# Design review: a minibinder for a DinB superfamily protein

The starting design was a helical minibinder of 93 residues, set against a DinB superfamily protein from Acidobacteriota. All structures and outcomes here came from computational prediction, and real binding may differ.

Target sequence: MAIRELVLDTHVHLAPMKMLEDLPGVDAVRPPTPLMHSVAGLVAHMDFWQHWFLQRCTGVAVPMATRAADGWPNVTAGGWPAVLARFERGLRQAADLGDDAMALDQPLHPAIQFPAMAAYTRRDALVHIAQHNSHHLGQVVSARQVLGLWPPRAGSWTW

Starting binder: SVEERIKELLRKLLKLLEKVEKTGNWRKYKDEMVEIAREIIKIIAENEITELKYFNINAAAAEFIFLVSQKKPNDKDIMQLVREFKQYIKQIL

Structure prediction before any mutation:
Amino acid sequence: MAIRELVLDTHVHLAPMKMLEDLPGVDAVRPPTPLMHSVAGLVAHMDFWQHWFLQRCTGVAVPMATRAADGWPNVTAGGWPAVLARFERGLRQAADLGDDAMALDQPLHPAIQFPAMAAYTRRDALVHIAQHNSHHLGQVVSARQVLGLWPPRAGSWTW
Amino acid sequence: SVEERIKELLRKLLKLLEKVEKTGNWRKYKDEMVEIAREIIKIIAENEITELKYFNINAAAAEFIFLVSQKKPNDKDIMQLVREFKQYIKQIL
Repeated sequence: MAIRELVLDTHVHLAPMKMLEDLPGVDAVRPPTPLMHSVAGLVAHMDFWQHWFLQRCTGVAVPMATRAADGWPNVTAGGWPAVLARFERGLRQAADLGDDAMALDQPLHPAIQFPAMAAYTRRDALVHIAQHNSHHLGQVVSARQVLGLWPPRAGSWTW
Repeated sequence: SVEERIKELLRKLLKLLEKVEKTGNWRKYKDEMVEIAREIIKIIAENEITELKYFNINAAAAEFIFLVSQKKPNDKDIMQLVREFKQYIKQIL
């Protein structure tokens, strides 16, 4: 499976942007009690780490976040369309970086300063993005179901 | 100070981003904006700045350099980033 498919249009679940259809900002920020994170919180979290790894894939030395809360930016109802647009743009950037076969197996420079990731290539970082996004998109499905806002226009897939 | 140097660069970049937003002509200002973006990234890396408020700035700088260097640049994505980058700078200044 190509990196482009993993990040934009996986065969495992509904495409990320289709999962997020039909969701106005007021609904995106609703707390899905008893679940912990709103859809907007989950998307902002995915977007934060996605952009962290994308910077690494382009050779930018990005410091590690020092607090867990740093990876969970606040999102207002009015800010939701911008977060959604940034997340989508990041998906396309990841897909585009994954199309460069010559670069995929090159180690990241500088190396990530976390032992488990120190040997990451571009492929490893992009797969990490895809896998991390798929994990949290599962939470998006649950949050939308709890709120009575599932499925989107594209349908429920298998959920 | 390092922070004052970054803010100086951000003020210069903000003026260019405003011109791009108004005109749509990012190509006219690309080289100057890339130079500033690279300098910001360099300062953050050399001084090991970990403060969250600079994360969005660093990410936007890196993404701008990437997007404008593509063989077939996506104008829509670049203009979206220009608007976001402007907002991030204003939050610091």

The binder's third helix made much of the interface. Its Leu52 and Phe55 lay against target Phe48, with Phe55 also reaching target Trp52 and Val62, while binder Phe66 rested on target Gln93 and Leu97. Binder Ile41, Thr50 and Ala62 met the target loop around Val60 and Pro63. On the polar side, binder Asn56 and Tyr88 hydrogen-bonded to target Arg86, and binder Glu63, Asp77, Gln80 and Glu84 gathered around target Arg89 and Arg92.

Each round tested one swap on the baseline, the best design up to that point.

## 1. Asn58Tyr

The binder was changed by Asn58Tyr, and predicted binding was severely impaired. Asn58, in the third helix, had only grazed target Gln55 and the loop from Val60 to Val62. With tyrosine, the binder could not be placed reliably, perhaps because the ring had no room beside that loop.

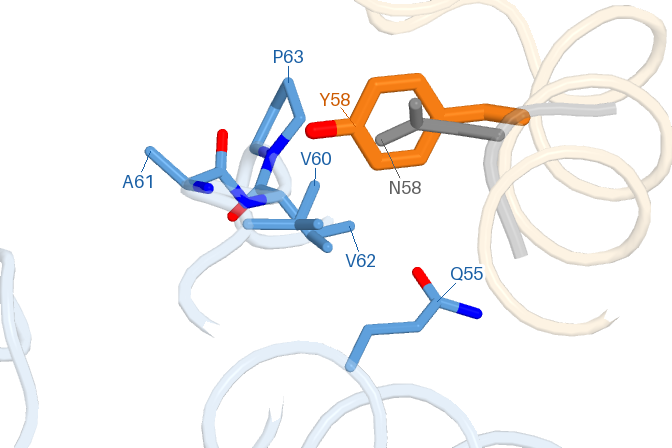
Binder Asn58Tyr, with the old side chain in gray, the new one in orange, and target Gln55, Val60, Ala61, Val62 and Pro63 in blue. Here and below, any dashes link polar atoms that lie close in one sampled model; a bond that most other predictions lack is treated as absent in the text.

## 2. Ala59Tyr

Predicted binding with Ala59Tyr worsened. Alanine had rested against target Gln55 and hydrogen-bonded to it through the backbone. Tyrosine kept both interactions, reached target Arg86 and hydrogen-bonded to target His51, but binder Glu63 lost its own bond to His51. The ring may simply have displaced an existing partner.

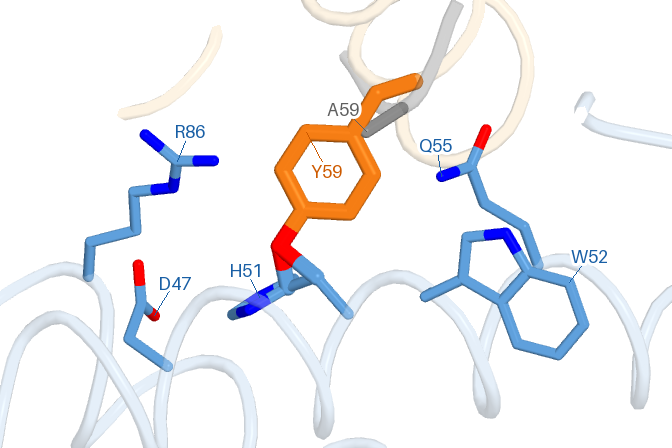
Binder Ala59Tyr near target His51, Trp52, Gln55 and Arg86.

## 3. Glu63Tyr

As far as binding the target went, Glu63Tyr was predicted to be highly detrimental. This third-helix glutamate had formed a salt bridge with target Arg89 and a hydrogen bond with target His51. The variant had no dependable docked arrangement, plausibly because a bulky neutral ring could not replace the carboxylate.

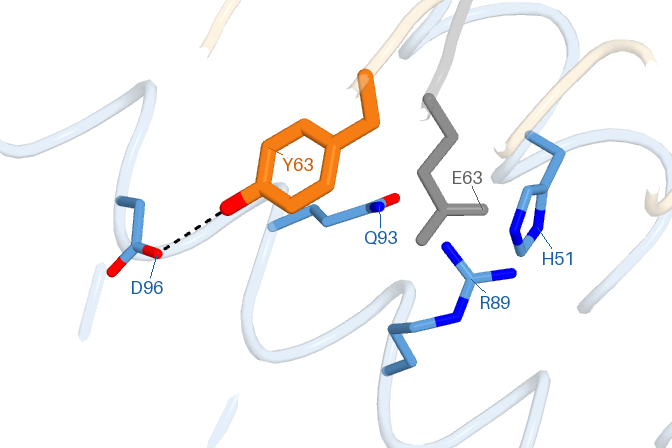
Binder Glu63Tyr with target His51, Arg89, Gln93 and Asp96.

## 4. Phe66Tyr

The next swap was Phe66Tyr, and predicted binding was enhanced, making this the new baseline. The ring stayed against target Gln93 but left Leu97, and its hydroxyl may have suited the polar surroundings, which included target Asp96.

Elsewhere, binder Ile44 and Ala45 settled against target Pro63 and Ala61, respectively. Binder Leu52 lost target Asp70, binder Ala59 eased off target Gln55, and binder Glu63 gave up its bond to target His51.

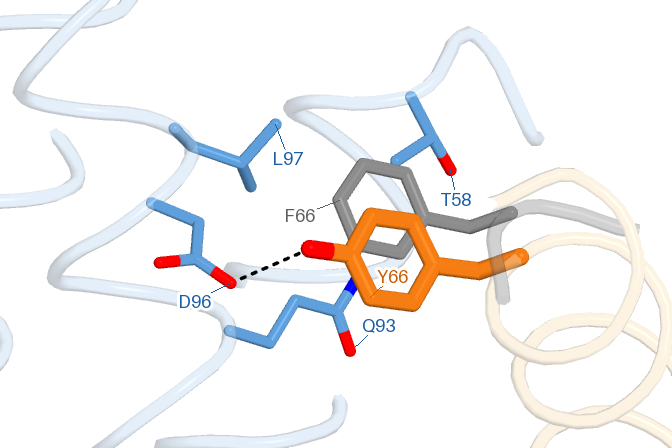
Binder Phe66Tyr beside target Gln93, Asp96 and Leu97.

## 5. Glu63Met

With Glu63Met, modelled binding declined. Methionine lay along target Arg89 and Gln93 but could not form the salt bridge, and binder Ile44 slipped off target Pro63. Nonpolar contact appeared to be a poor substitute for charge pairing here.

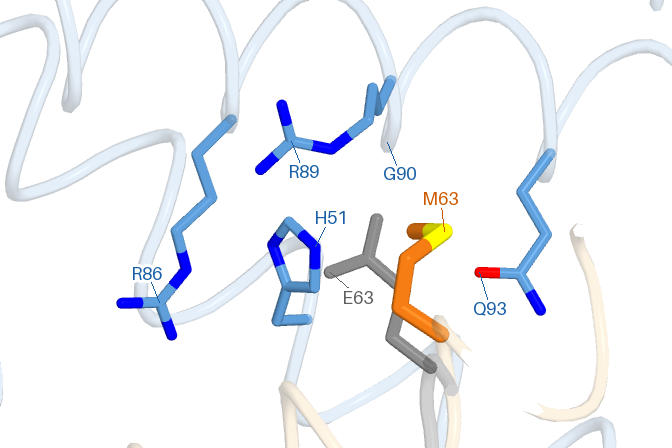
Binder Glu63Met among target His51, Arg86, Arg89 and Gln93.

## 6. Ala62Met

For predicted binding, Ala62Met was very harmful. The third-helix alanine had sat against target Gln55, and methionine extended to target Thr58 and Val60 as well. Binder Ala59 regained Gln55, but binder Ile44 and Ala45 left the target loop and binder Leu52 left target Phe48. The longer side chain probably wedged the surfaces apart.

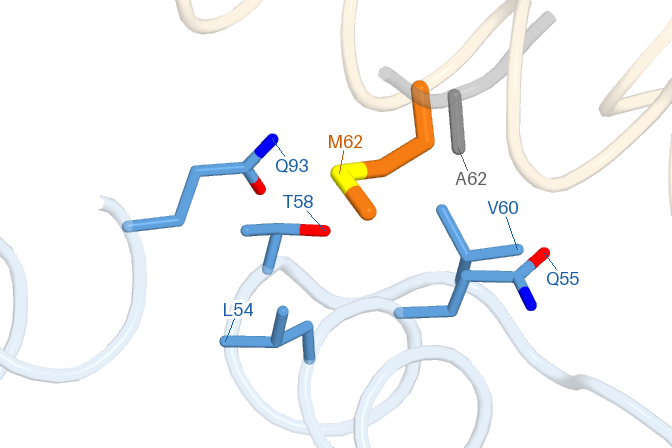
Binder Ala62Met with target Leu54, Gln55, Thr58 and Val60.

## 7. Ala62Glu

The same position was changed by Ala62Glu, and a large impairment was predicted. Glutamate kept the contact with target Gln55, reached Val60 and hydrogen-bonded to Thr58. Again, binder Ile44 lost target Pro63 and binder Leu52 lost target Phe48. Similar losses with charged and nonpolar side chains suggested that size was the problem.

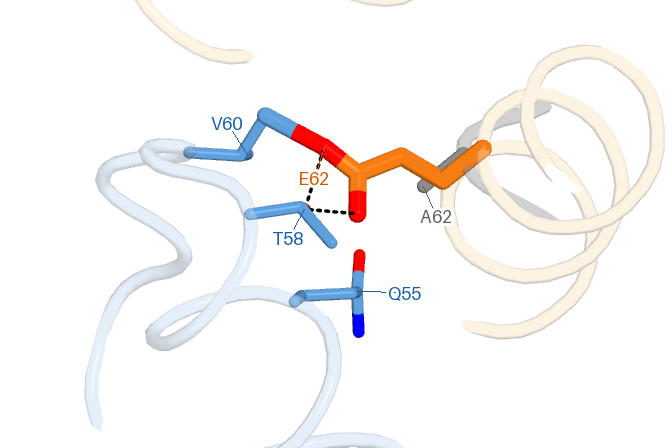
Binder Ala62Glu with target Gln55, Thr58 and Val60.

## 8. Asp77Glu

Binding with Asp77Glu was predicted to weaken. Both acids, at this fourth-helix position, lay against target Arg89 and formed a salt bridge with Arg92. The contacts did not explain the decline, though a longer, more flexible side chain can cost more to hold in place.

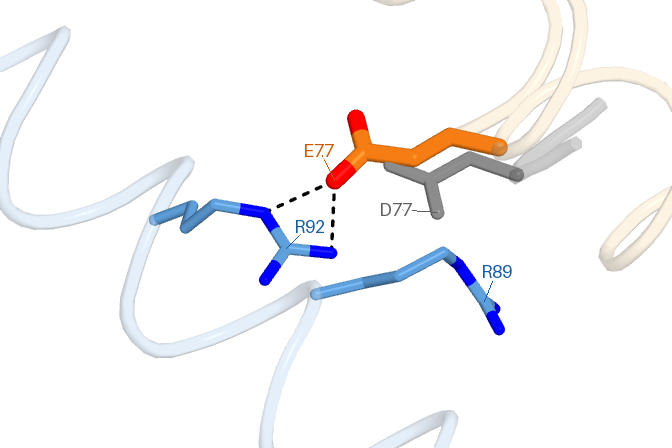
Binder Asp77Glu beside target Arg89 and Arg92.

## 9. Phe55Trp

In terms of predicted binding, Phe55Trp was about neutral, and the baseline kept phenylalanine. Tryptophan stayed against target Phe48 and Trp52 while trading Val62 for His51, and binder Leu52 recovered target Asp70. The gains and the loss seemed to cancel.

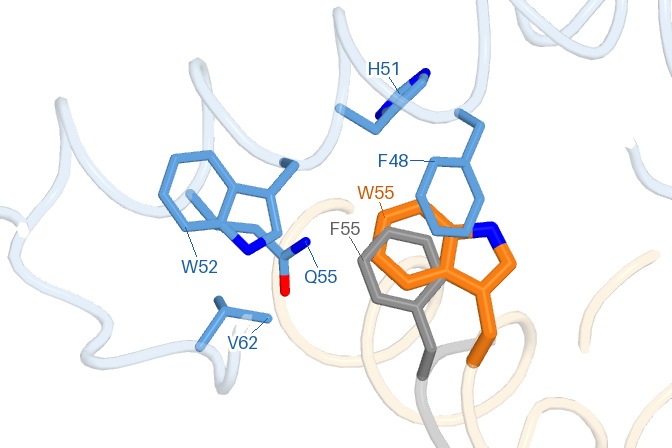
Binder Phe55Trp among target Phe48, His51, Trp52, Gln55 and Val62.

## 10. Asn58Ser

The binder received Asn58Ser, and an enhancement in predicted binding followed, so the swap was carried forward. Asn58 had by then formed a hydrogen bond to target Gln55, which serine preserved. Binder Thr50 gained a hydrogen bond to target Thr66, while binder Ile44 loosened from target Pro63. Together with round 1, this suggested a tight site suited to a small polar residue.

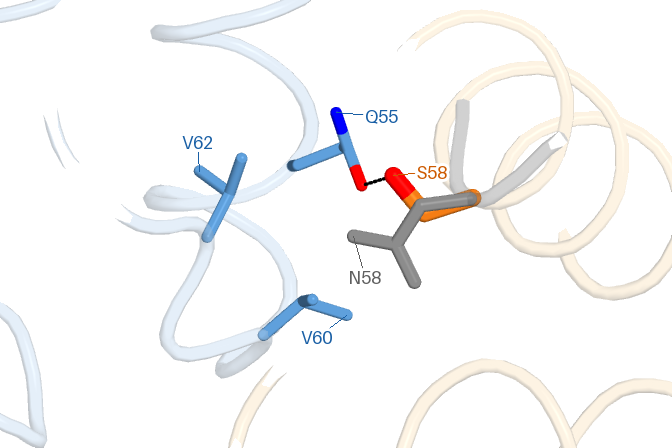
Binder Asn58Ser near target Gln55, Val60 and Val62.

## 11. Leu81Glu

Modelled binding with Leu81Glu worsened sharply. Leu81, in the fourth helix, had only brushed target Arg89, and the variant gave no trustworthy complex. Although an acid might seem to suit that arginine, the leucine may have supported the binder's own fold, or the extra charge may have repelled nearby binder Asp77 and Glu84.

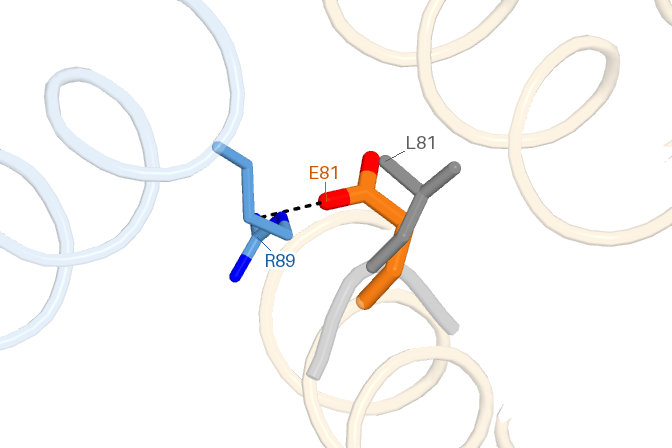
Binder Leu81Glu beside target Arg89.

## 12. Glu51Gly

Where binding was concerned, Glu51Gly was predicted to be beneficial, and it joined the baseline. This loop glutamate had no lasting contact with the target, and glycine only skimmed target Asp70. Binder Thr50 lost both its contact with target Pro63 and its hydrogen bond to target Thr66.

The contacts therefore did not account for the gain. Removing a negative charge near Asp70, or freeing the loop's backbone, may have helped.

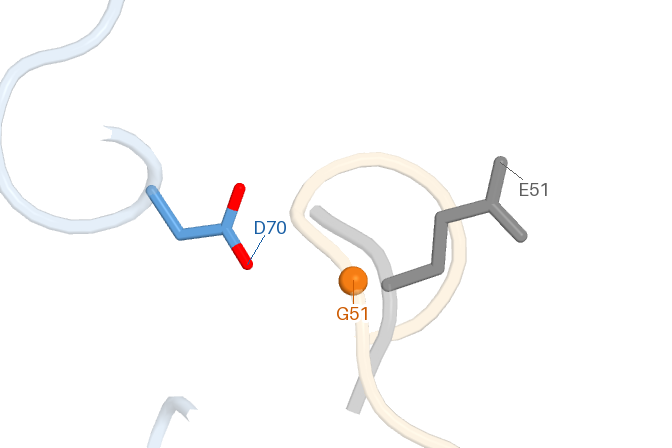
Binder Glu51Gly near target Asp70.

## 13. Ala45Lys

The second helix was changed by Ala45Lys, and predicted binding suffered a large impairment. Alanine had fitted against target Ala61, whereas lysine made only glancing contact with Ala61 and Pro63. Binder Ser58 lost its hydrogen bond to target Gln55, and binder Tyr66 lost one it had acquired with target Asp96. A long, charged side chain on this nonpolar loop probably shifted the binder.

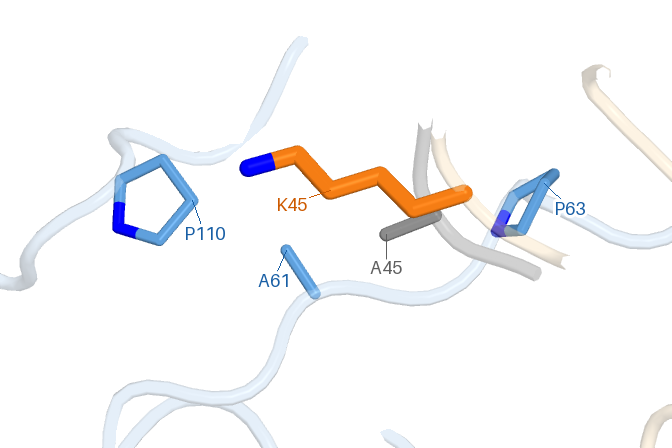
Binder Ala45Lys with target Ala61, Pro63 and Pro110.

## 14. Ile44Tyr

With Ile44Tyr, expected binding worsened. The second-helix isoleucine had lightly touched target Pro63, and tyrosine found no consistent partner, although binder Thr50 returned to that proline. The contacts gave little explanation, but the ring may have fitted less well within the binder itself.

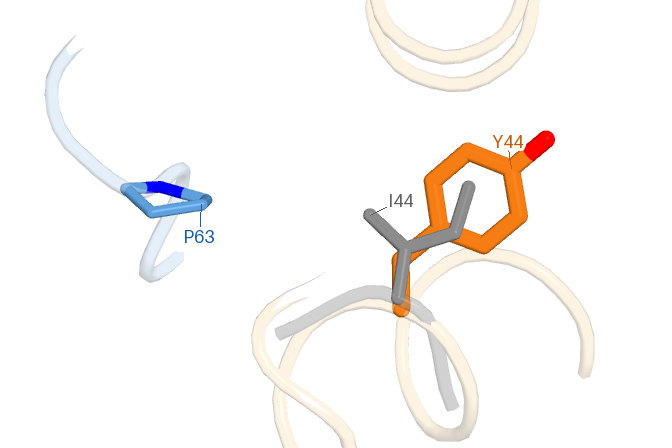
Binder Ile44Tyr near target Pro63.

## 15. Phe55Trp

On the baseline now carrying Ser58 and Gly51, Phe55Trp was predicted to be strongly detrimental. Phenylalanine had been touching target Phe48, His51, Trp52 and Val62. Tryptophan kept Phe48 and His51 and reached Arg86, but lost Val62 and, unlike in round 9, Trp52. Tolerance for the larger ring evidently depended on the rest of the binder.

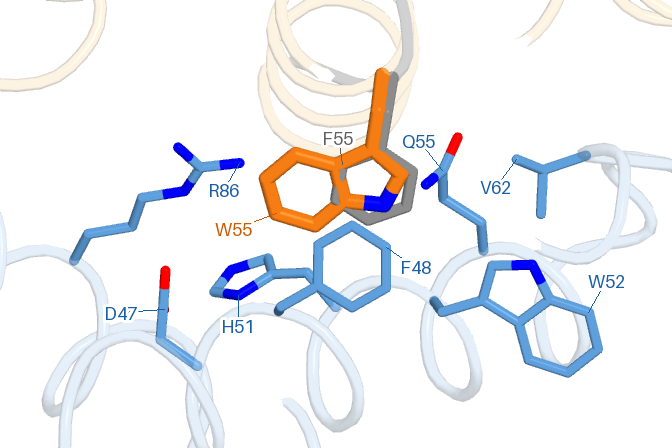
Binder Phe55Trp with target Phe48, His51, Trp52, Val62 and Arg86.

## 16. Glu63Asp

The binder was altered by Glu63Asp, and the predicted result was a major impairment. Aspartate kept the salt bridge to target Arg89. Binder Thr50 moved from target Thr66 to Pro63, and binder Ala59 and Tyr66 settled against target His51 and Asp96, respectively. However, binder Ala45 lost target Ala61 and binder Leu52 lost target Phe48.

The shorter acid may have pulled the binder out of position to reach the arginine. Across the variants tried here, both charge and length seemed to matter.

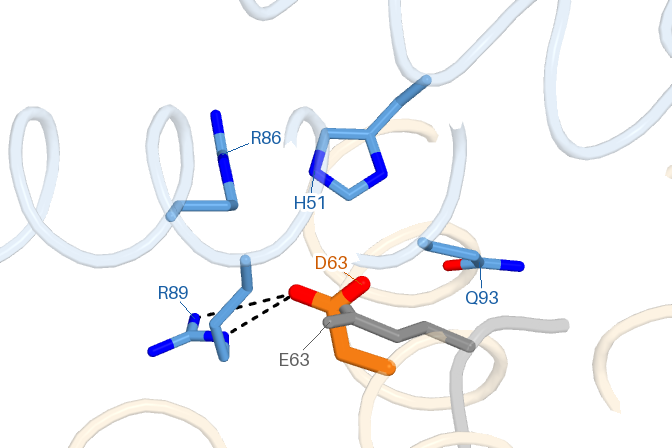
Binder Glu63Asp with target His51, Arg86, Arg89 and Gln93.

## The best design and what the target wants

The best design came from round 12 and combined Phe66Tyr, Asn58Ser and Glu51Gly. It was predicted to bind far better than the start, with a confidently modelled interface.

Final binder: SVEERIKELLRKLLKLLEKVEKTGNWRKYKDEMVEIAREIIKIIAENEITGLKYFNISAAAAEFIYLVSQKKPNDKDIMQLVREFKQYIKQIL

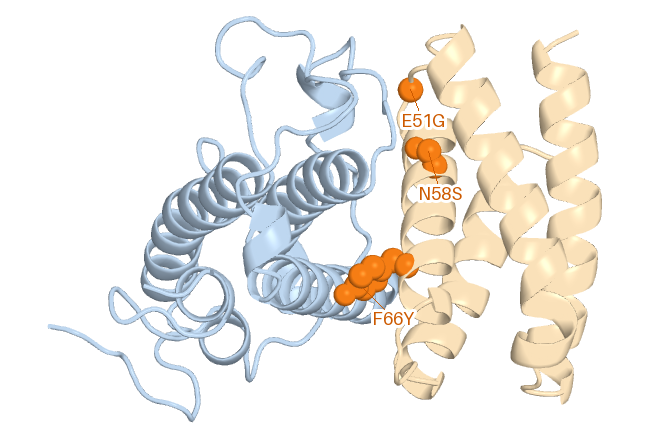
The whole final complex, with the target in pale blue, the binder in pale orange and side chains that differ from the start as orange spheres.

The predictions favored a hydrophobic anchor, with binder Leu52 against target Phe48 and Pro73, and binder Phe55 among target Phe48, His51, Trp52 and Val62. They also favored acids facing the target's arginines: binder Glu63 for Arg89 and binder Asp77 for Arg92, each at its original length. Binder Gln80 and Glu84 also held Arg89, and binder Asn56 and Tyr88 held Arg86, though these were never varied.

Near target Gln55 and the adjoining loop, the predictions favored small residues: alanine at binder positions 45, 59 and 62, and serine at 58. Tyrosine suited binder position 66, beside target Gln93 and Asp96, and glycine suited binder position 51, near target Asp70.

They weighed against bulk at those small positions, tyrosine at binder position 44, tryptophan at 55 in the final design, and glutamate in place of binder Leu81. Added local contact tended not to help when it came at the expense of the fit elsewhere.